The target is interleukin-2 (IL-2) from Aotus nigriceps: APTSSSTKKTQLQLEHLLLDLQMLLNGINNYKNPKLTRMLTFKFYMPKKATELKHLQCLEEELKPLEEVLNLAQSKNFHLRDTRDIISNINVLVLELKGSETTFTCEYDDDTATIIEFLNGWITFCQSIISTLT

The starting binder is a nanobody: EVQLVESGGGVVQPGGSLRLSCAASGFTFSSYSMYWYRQAAGIERELIAAISSLGVTKYVDSVKGRFTISRDNSENTMYLQMNSLRAEDTGLYYCATLVVTASGYYDPYWGQGTLVTVSS

The predicted pose of the binder on its target:
Amino acid sequence: APTSSSTKKTQLQLEHLLLDLQMLLNGINNYKNPKLTRMLTFKFYMPKKATELKHLQCLEEELKPLEEVLNLAQSKNFHLRDTRDIISNINVLVLELKGSETTFTCEYDDDTATIIEFLNGWITFCQSIISTLT
Amino acid sequence: EVQLVESGGGVVQPGGSLRLSCAASGFTFSSYSMYWYRQAAGIERELIAAISSLGVTKYVDSVKGRFTISRDNSENTMYLQMNSLRAEDTGLYYCATLVVTASGYYDPYWGQGTLVTVSS
Repeated sequence: APTSSSTKKTQLQLEHLLLDLQMLLNGINNYKNPKLTRMLTFKFYMPKKATELKHLQCLEEELKPLEEVLNLAQSKNFHLRDTRDIISNINVLVLELKGSETTFTCEYDDDTATIIEFLNGWITFCQSIISTLT
Repeated sequence: EVQLVESGGGVVQPGGSLRLSCAASGFTFSSYSMYWYRQAAGIERELIAAISSLGVTKYVDSVKGRFTISRDNSENTMYLQMNSLRAEDTGLYYCATLVVTASGYYDPYWGQGTLVTVSS
């Protein structure tokens, strides 16, 4: 099995990305989130195909919309751990993981996703790639 | 059915320590990330620590350096070692996880919580 230094770094980066995505999903699905219904009206785009690290370009392109929706959900009585820091960490990880391919253009599915479907989709992506590395 | 049972809460003086436990059943514990949340009076639950299936950890700033999350996959148990406790750490502590359902989506599950009171 190819458990080289590069592969281990990639696996660790994916685990961090997975945790960040899961932290956002947990916060949104908090038992008493008063803003959940409004958040579900926002639409996100998912790639037609997400099977390789380069497809994280499609996540990167949706990070600004994601941050905007999460910021709208904040209130004095609802507190998601510092959303900006989590999104910043995700952005750094995605940039490192997707590589430097300059010719890749993300192709999005016609159907849009809710924030829940969006986060679930990328969590599933991370777990799928991690599975191939272990 | 997924079940999470917290224990180890109690009353402690500022600067003291407590170790919380979360016993898990009803899912393949070793395959899922685990989380600690806390809820102070009048505030929504907040995530404070997370640990992946492979042991990668994350903490919110307010607990970094004072709290340590860990897991024992052979005992289906997660822990939170809380040191240098402060009055603002008072609250109900929940363990949580996201477990994939038949629909293919990850749904959250929480325990009942264990109460930590830090008072002089």

The site is largely helical. The nanobody's CDR1 and CDR2 lie along IL-2 from Glu15 to Asn26, its CDR3 reaches across to Glu117, Asn120 and Ile123 on another IL-2 helix, and its framework meets the target's Met23 and Asn30. Residues are numbered sequentially along each chain, not by an antibody scheme. All structures and binding effects are computed predictions, with no experimental measurement behind them. Each step modifies the incumbent, the best design so far.

## Step 1: L54Y+V100K+P108S

Under L54Y+V100K+P108S, predicted affinity for the target goes up, and all three changes are kept. In CDR3, Pro108 only rests against IL-2 Asn29, whereas Ser108 also hydrogen bonds to it and to IL-2 Asn26. In CDR2, Tyr54 retains the leucine's contact with target Glu15 but not Gln11, while binder residue 100 has no steady partner in either form. The serine's bonds are a plausible cause, though no change is isolated.

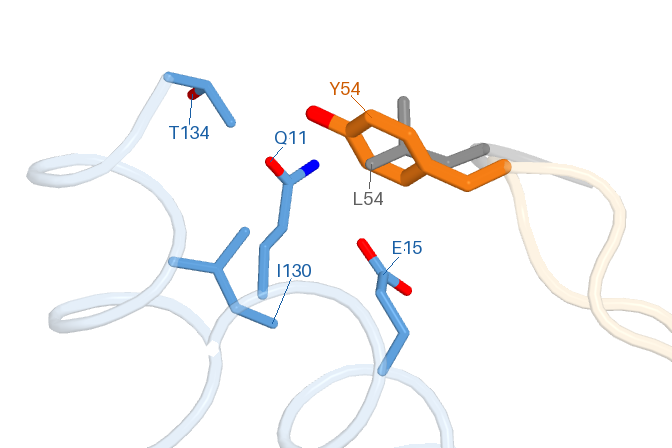
L54Y beside IL-2 Gln11, Glu15 and Ile130, with the old side chain gray, the new one orange and target residues blue. Throughout, dashed lines are the polar contacts of just the one model drawn; the description keeps to bonds found in a majority of the models.

## Step 2: I51F

On this prediction, I51F would make binding essentially no different, so the incumbent stays. Ile51 in CDR2 only grazes IL-2 Leu19, and the phenylalanine finds no lasting contact, although the binder adopts a different pose.

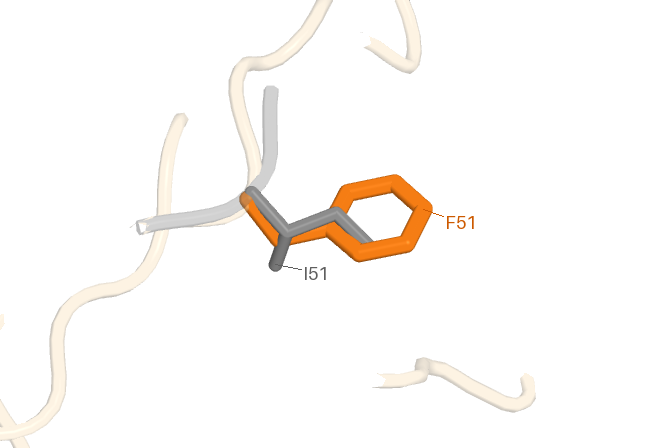
I51F, with the old binder laid onto the new pose and no target residue near enough to draw.

## Step 3: Y35Q+Y106T

Computed binding affinity following Y35Q+Y106T turns out higher, and the pair is carried forward. In CDR1, Gln35 lies against IL-2 Met23 and Asn26 as the tyrosine does, but hydrogen bonds to Asn26 instead of Gln22. In CDR3, Thr106 gives up the tyrosine's bonds to target Asn120 and Gln127 and its packing against Ile123. The glutamine, whose amide can pair with an asparagine's, may outweigh that loss.

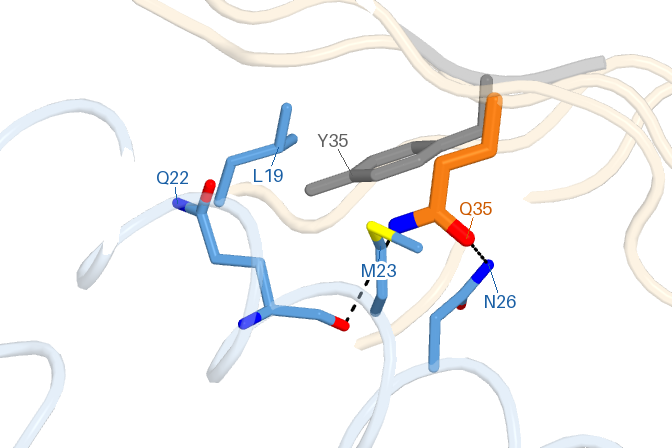
Y35Q with IL-2 Gln22, Met23 and Asn26.

## Step 4: T106Y

Under T106Y, modelled affinity goes up, giving a new incumbent. The restored tyrosine regains its backbone hydrogen bond to IL-2 Asn120, covers Ile123 and bonds to Gln127, and the binder's Tyr105 recovers its contact with target Glu117. The long aromatic side chain apparently reaches a surface that threonine cannot. Since this design differs from that of step 1 only by Y35Q, the glutamine is also favorable in itself.

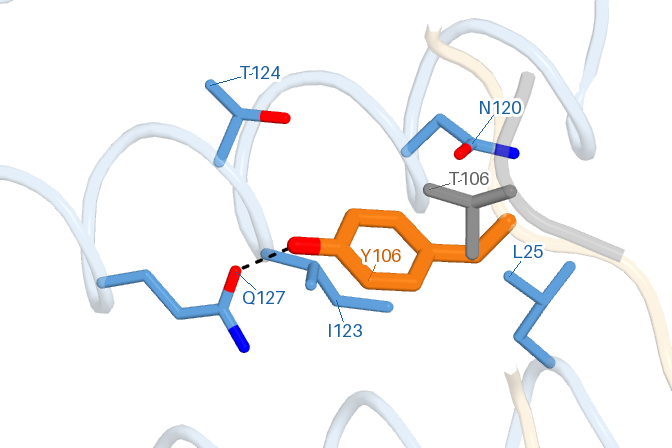
T106Y with IL-2 Asn120, Ile123 and Gln127.

## Step 5: Y54L

Y54L is predicted to leave binding about the same, and Tyr54 is retained. The tyrosine touches IL-2 Glu15 and, in the current incumbent, Ile130; leucine touches Glu15 and Gln11. This even exchange suggests that the aromatic ring offers no special advantage here.

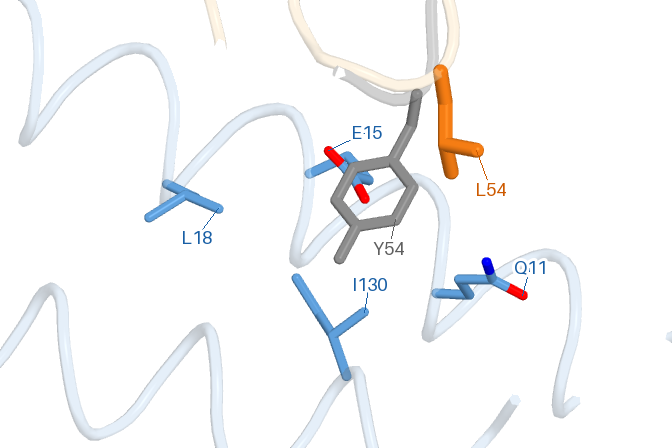
Y54L with IL-2 Gln11, Glu15 and Ile130.

## Step 6: S52M+D107H

Predicted affinity following S52M+D107H turns out far lower, and the pair is discarded. In the incumbent, CDR2 Ser52 sits against IL-2 Leu19, and CDR3 Asp107 just brushes IL-2 Asn29. The variant cannot be placed reliably on the target, so its contacts offer no explanation. Crowding by the longer methionine is conceivable, but either change could be responsible.

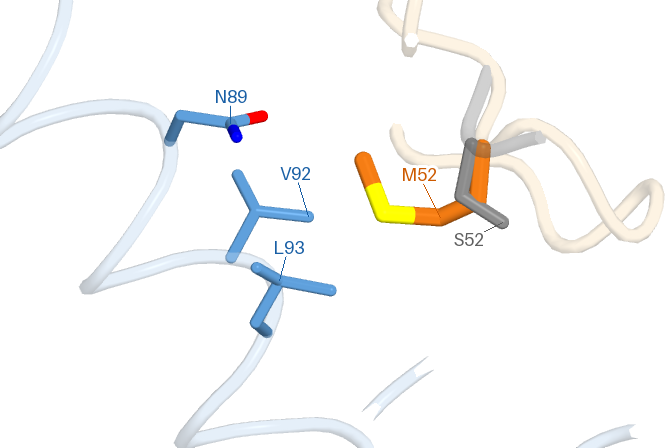
S52M, with the old binder laid onto the new pose, near IL-2 Asn89, Val92 and Leu93.

## Step 7: A50F

Under A50F, computed affinity falls sharply, so the alanine stays. Ala50 in CDR2 already fits against IL-2 Leu19 and Met23, and phenylalanine extends that contact to Gln22. However, the binder's Gln35 no longer packs against target Met23 and Asn26, and framework Arg45 loses its backbone hydrogen bond to target Asn30. The ring probably acts as a wedge where a methyl group is enough.

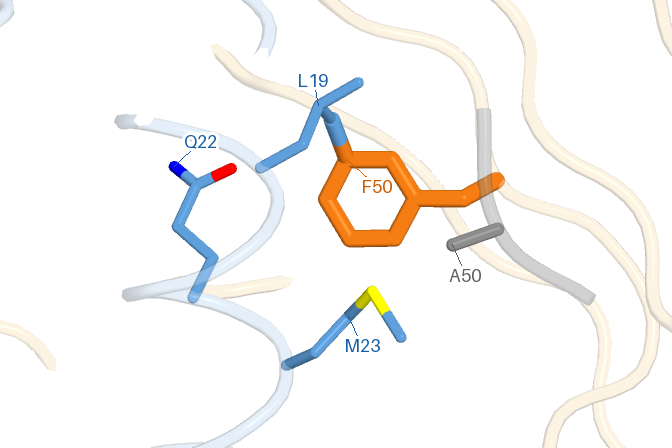
A50F with IL-2 Leu19, Gln22 and Met23.

## Step 8: S108N

On this prediction, S108N would make binding much weaker, and it is not adopted. The serine's hydrogen bonds to IL-2 Asn26 and Asn29 give way to a bond with the Asn29 backbone. Binder Gln35 and Arg45 lose the same contacts as in step 7. Polarity alone seems insufficient at this position, where a short hydroxyl side chain may fit as a larger amide cannot.

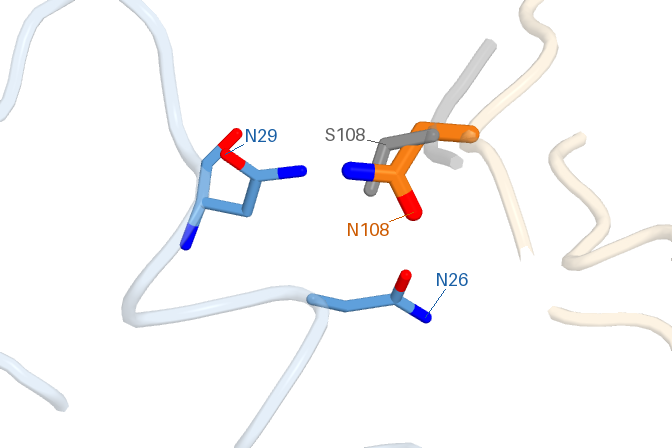
S108N with IL-2 Asn26 and Asn29.

## Step 9: S33A+Q35Y+S108K

Modelled affinity following S33A+Q35Y+S108K turns out far lower, leaving the incumbent in place. In CDR1, Ala33 lacks the hydroxyl that bonds to IL-2 Gln22, and Tyr35 bonds to the Gln22 backbone instead of Asn26. The binder's Lys108 reaches target Asn26 and Tyr31 but leaves Asn29, and framework Arg45 loses its bonds to target Asn30. A new salt bridge from binder Glu46 to IL-2 Arg81 does not compensate, and the loss cannot be assigned to any one change.

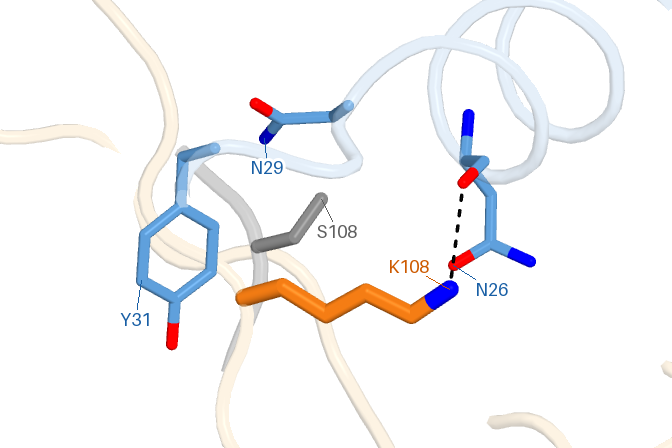
S108K with IL-2 Asn26, Asn29 and Tyr31.

## Step 10: Y105G

Under Y105G, expected affinity goes down, and the tyrosine is kept. Tyr105 in CDR3 lies against IL-2 Glu117 and Asn120, whereas glycine scarcely reaches Asn120. Removing the ring likely costs packing surface and may also loosen the loop.

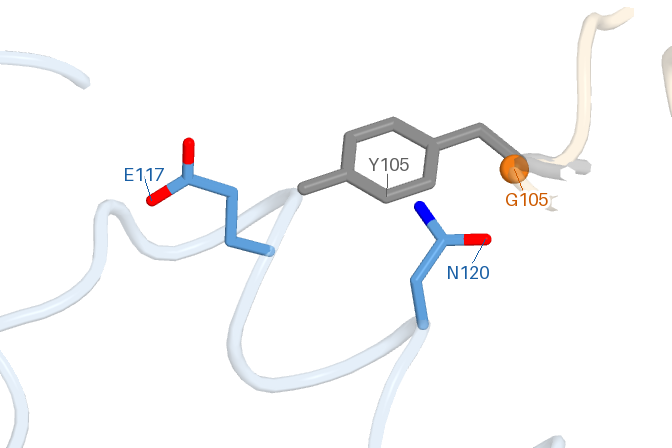
Y105G with IL-2 Glu117 and Asn120.

## Step 11: Y54V

On this prediction, Y54V would make binding stronger, and the variant becomes the incumbent. Val54 keeps the contact with IL-2 Glu15, drops that with Ile130 and gains nothing elsewhere, so the contacts do not explain the improvement. Since leucine only matches tyrosine, the compact, beta-branched shape of valine may suit this part of CDR2.

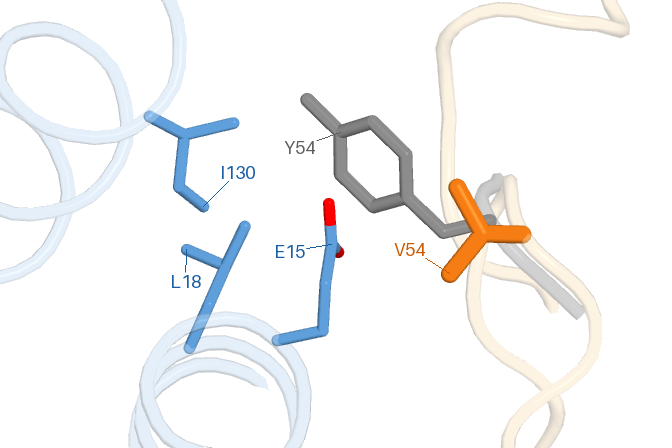
Y54V with IL-2 Glu15, Leu18 and Ile130.

## Step 12: I51F

Predicted affinity following I51F, now on a binder carrying Gln35 and Val54, turns out lower, and the change is dropped. Either side chain only skims IL-2 Leu19, but the binder's Lys58 stops packing against target Asp20, and framework Ile43 leaves target Asn77. Given the neutral result in step 2, the cost appears indirect and dependent on the surrounding sequence.

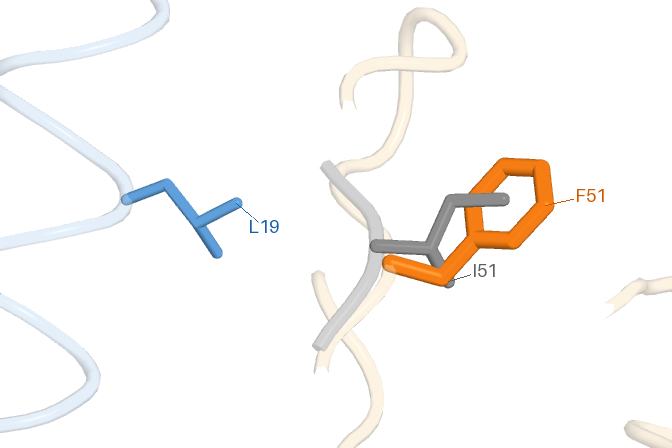
I51F with IL-2 Leu19.

## Step 13: V56N

Under V56N, computed affinity goes down, so Val56 remains in CDR2. Both residues rest against IL-2 His16, but with asparagine the binder's Lys58 loses its hydrogen bond to that histidine and its packing against target Asp20. The nonpolar valine may help to hold this patch in register.

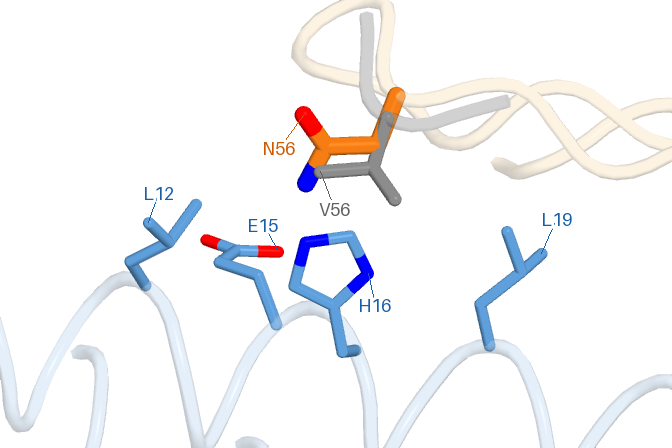
V56N with IL-2 Glu15, His16 and Leu19.

## Step 14: L98W+Y106S

L98W+Y106S is predicted to make binding much weaker, and neither change is kept. The incumbent's Leu98 in CDR3 nestles among IL-2 Gln22, Leu25 and Asn26, while its Tyr106 engages target Asn120 and Ile123. No dependable arrangement emerges for the variant. Tryptophan may overfill the first site and serine leave the second bare, but their effects cannot be separated.

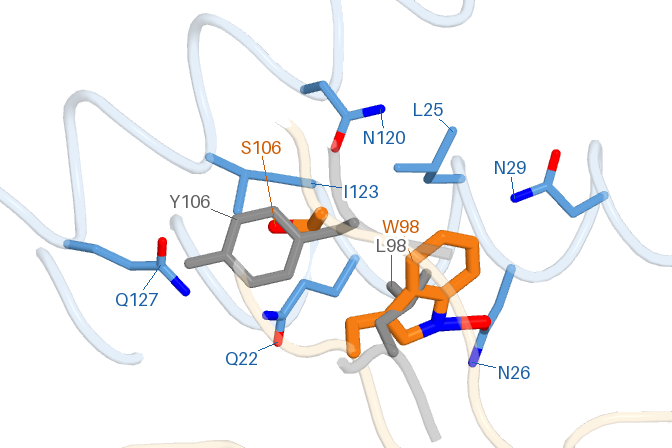
L98W+Y106S with IL-2 Gln22, Leu25, Asn26, Asn120 and Ile123.

## Step 15: Q35Y+V54L+S108A

Modelled affinity following Q35Y+V54L+S108A turns out far lower, and the incumbent stands. The changes remove the amide and hydroxyl that bond to IL-2 Asn26 and Asn29, and enlarge the residue beside IL-2 Glu15. The resulting complex is too uncertain for new contacts to be read, so disruption of those bonds is only a likely explanation.

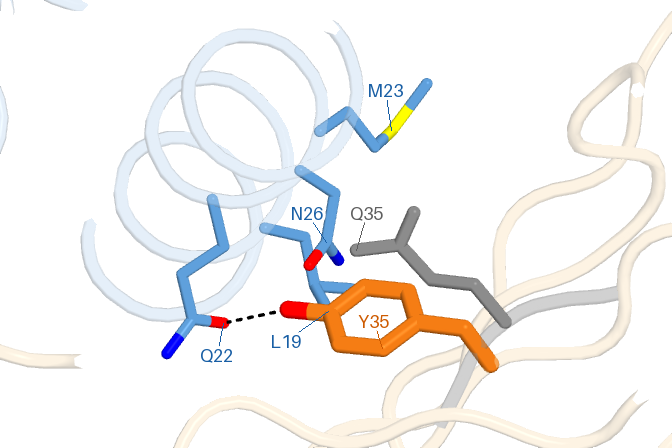
Q35Y with IL-2 Gln22, Met23 and Asn26.

## Step 16: Y105N+S108Q

Under Y105N+S108Q, predicted affinity drops steeply, and the pair is set aside. The binder loses the ring that lies against IL-2 Glu117 and Asn120 and the serine that bonds to Asn26 and Asn29. Its new placement is unresolved, but the result agrees with the single changes at these positions in steps 8 and 10.

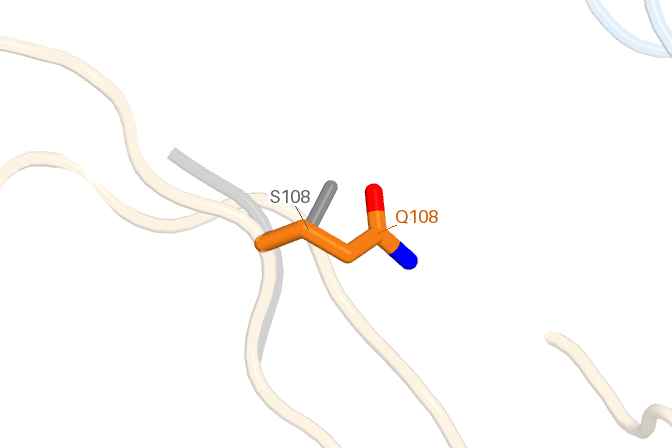
S108Q, with the old binder laid onto the new pose and no target residue near enough to draw.

## The resulting design

The best design is that of step 11, which carries Y35Q+L54V+V100K+P108S and is predicted to bind far better than the starting nanobody, through a confidently modelled interface.

Its sequence is: EVQLVESGGGVVQPGGSLRLSCAASGFTFSSYSMQWYRQAAGIERELIAAISSVGVTKYVDSVKGRFTISRDNSENTMYLQMNSLRAEDTGLYYCATLVKTASGYYDSYWGQGTLVTVSS

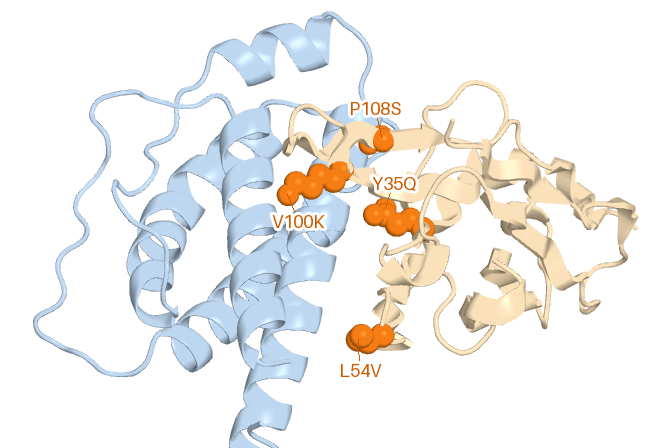
The final complex, with IL-2 pale blue, the binder pale orange and side chains that differ from the start as orange spheres.

The predictions favor closely fitted polar groups along the target's Gln22 to Asn30 stretch. Binder Ser33 bonds to IL-2 Gln22, binder Gln35 to Asn26, binder Ser108 to Asn26 and Asn29, and framework Arg45 to Asn30. Single-change comparisons support Gln35 and Ser108, as well as the CDR3 tyrosines at 105 and 106, which cover IL-2 Glu117, Asn120 and Ile123.

In CDR2, they favor compact nonpolar side chains: alanine at 50 against IL-2 Leu19 and Met23, and valines at 54 and 56 beside IL-2 Glu15 and His16. The binder's Ser52 and Leu98 add packing, and its Lys58 forms a salt bridge with target Asp20, though none is tested alone. Its Lys100 has no demonstrated role.

The predictions disfavor an aromatic ring at binder position 50, a larger side chain at 108, asparagine at 56 and the trimming of either CDR3 tyrosine, while phenylalanine at 51 is neutral at best. Overall, they favor side chains sized to preserve the neighboring hydrogen bonds and packing, even where a larger one would touch more of the target.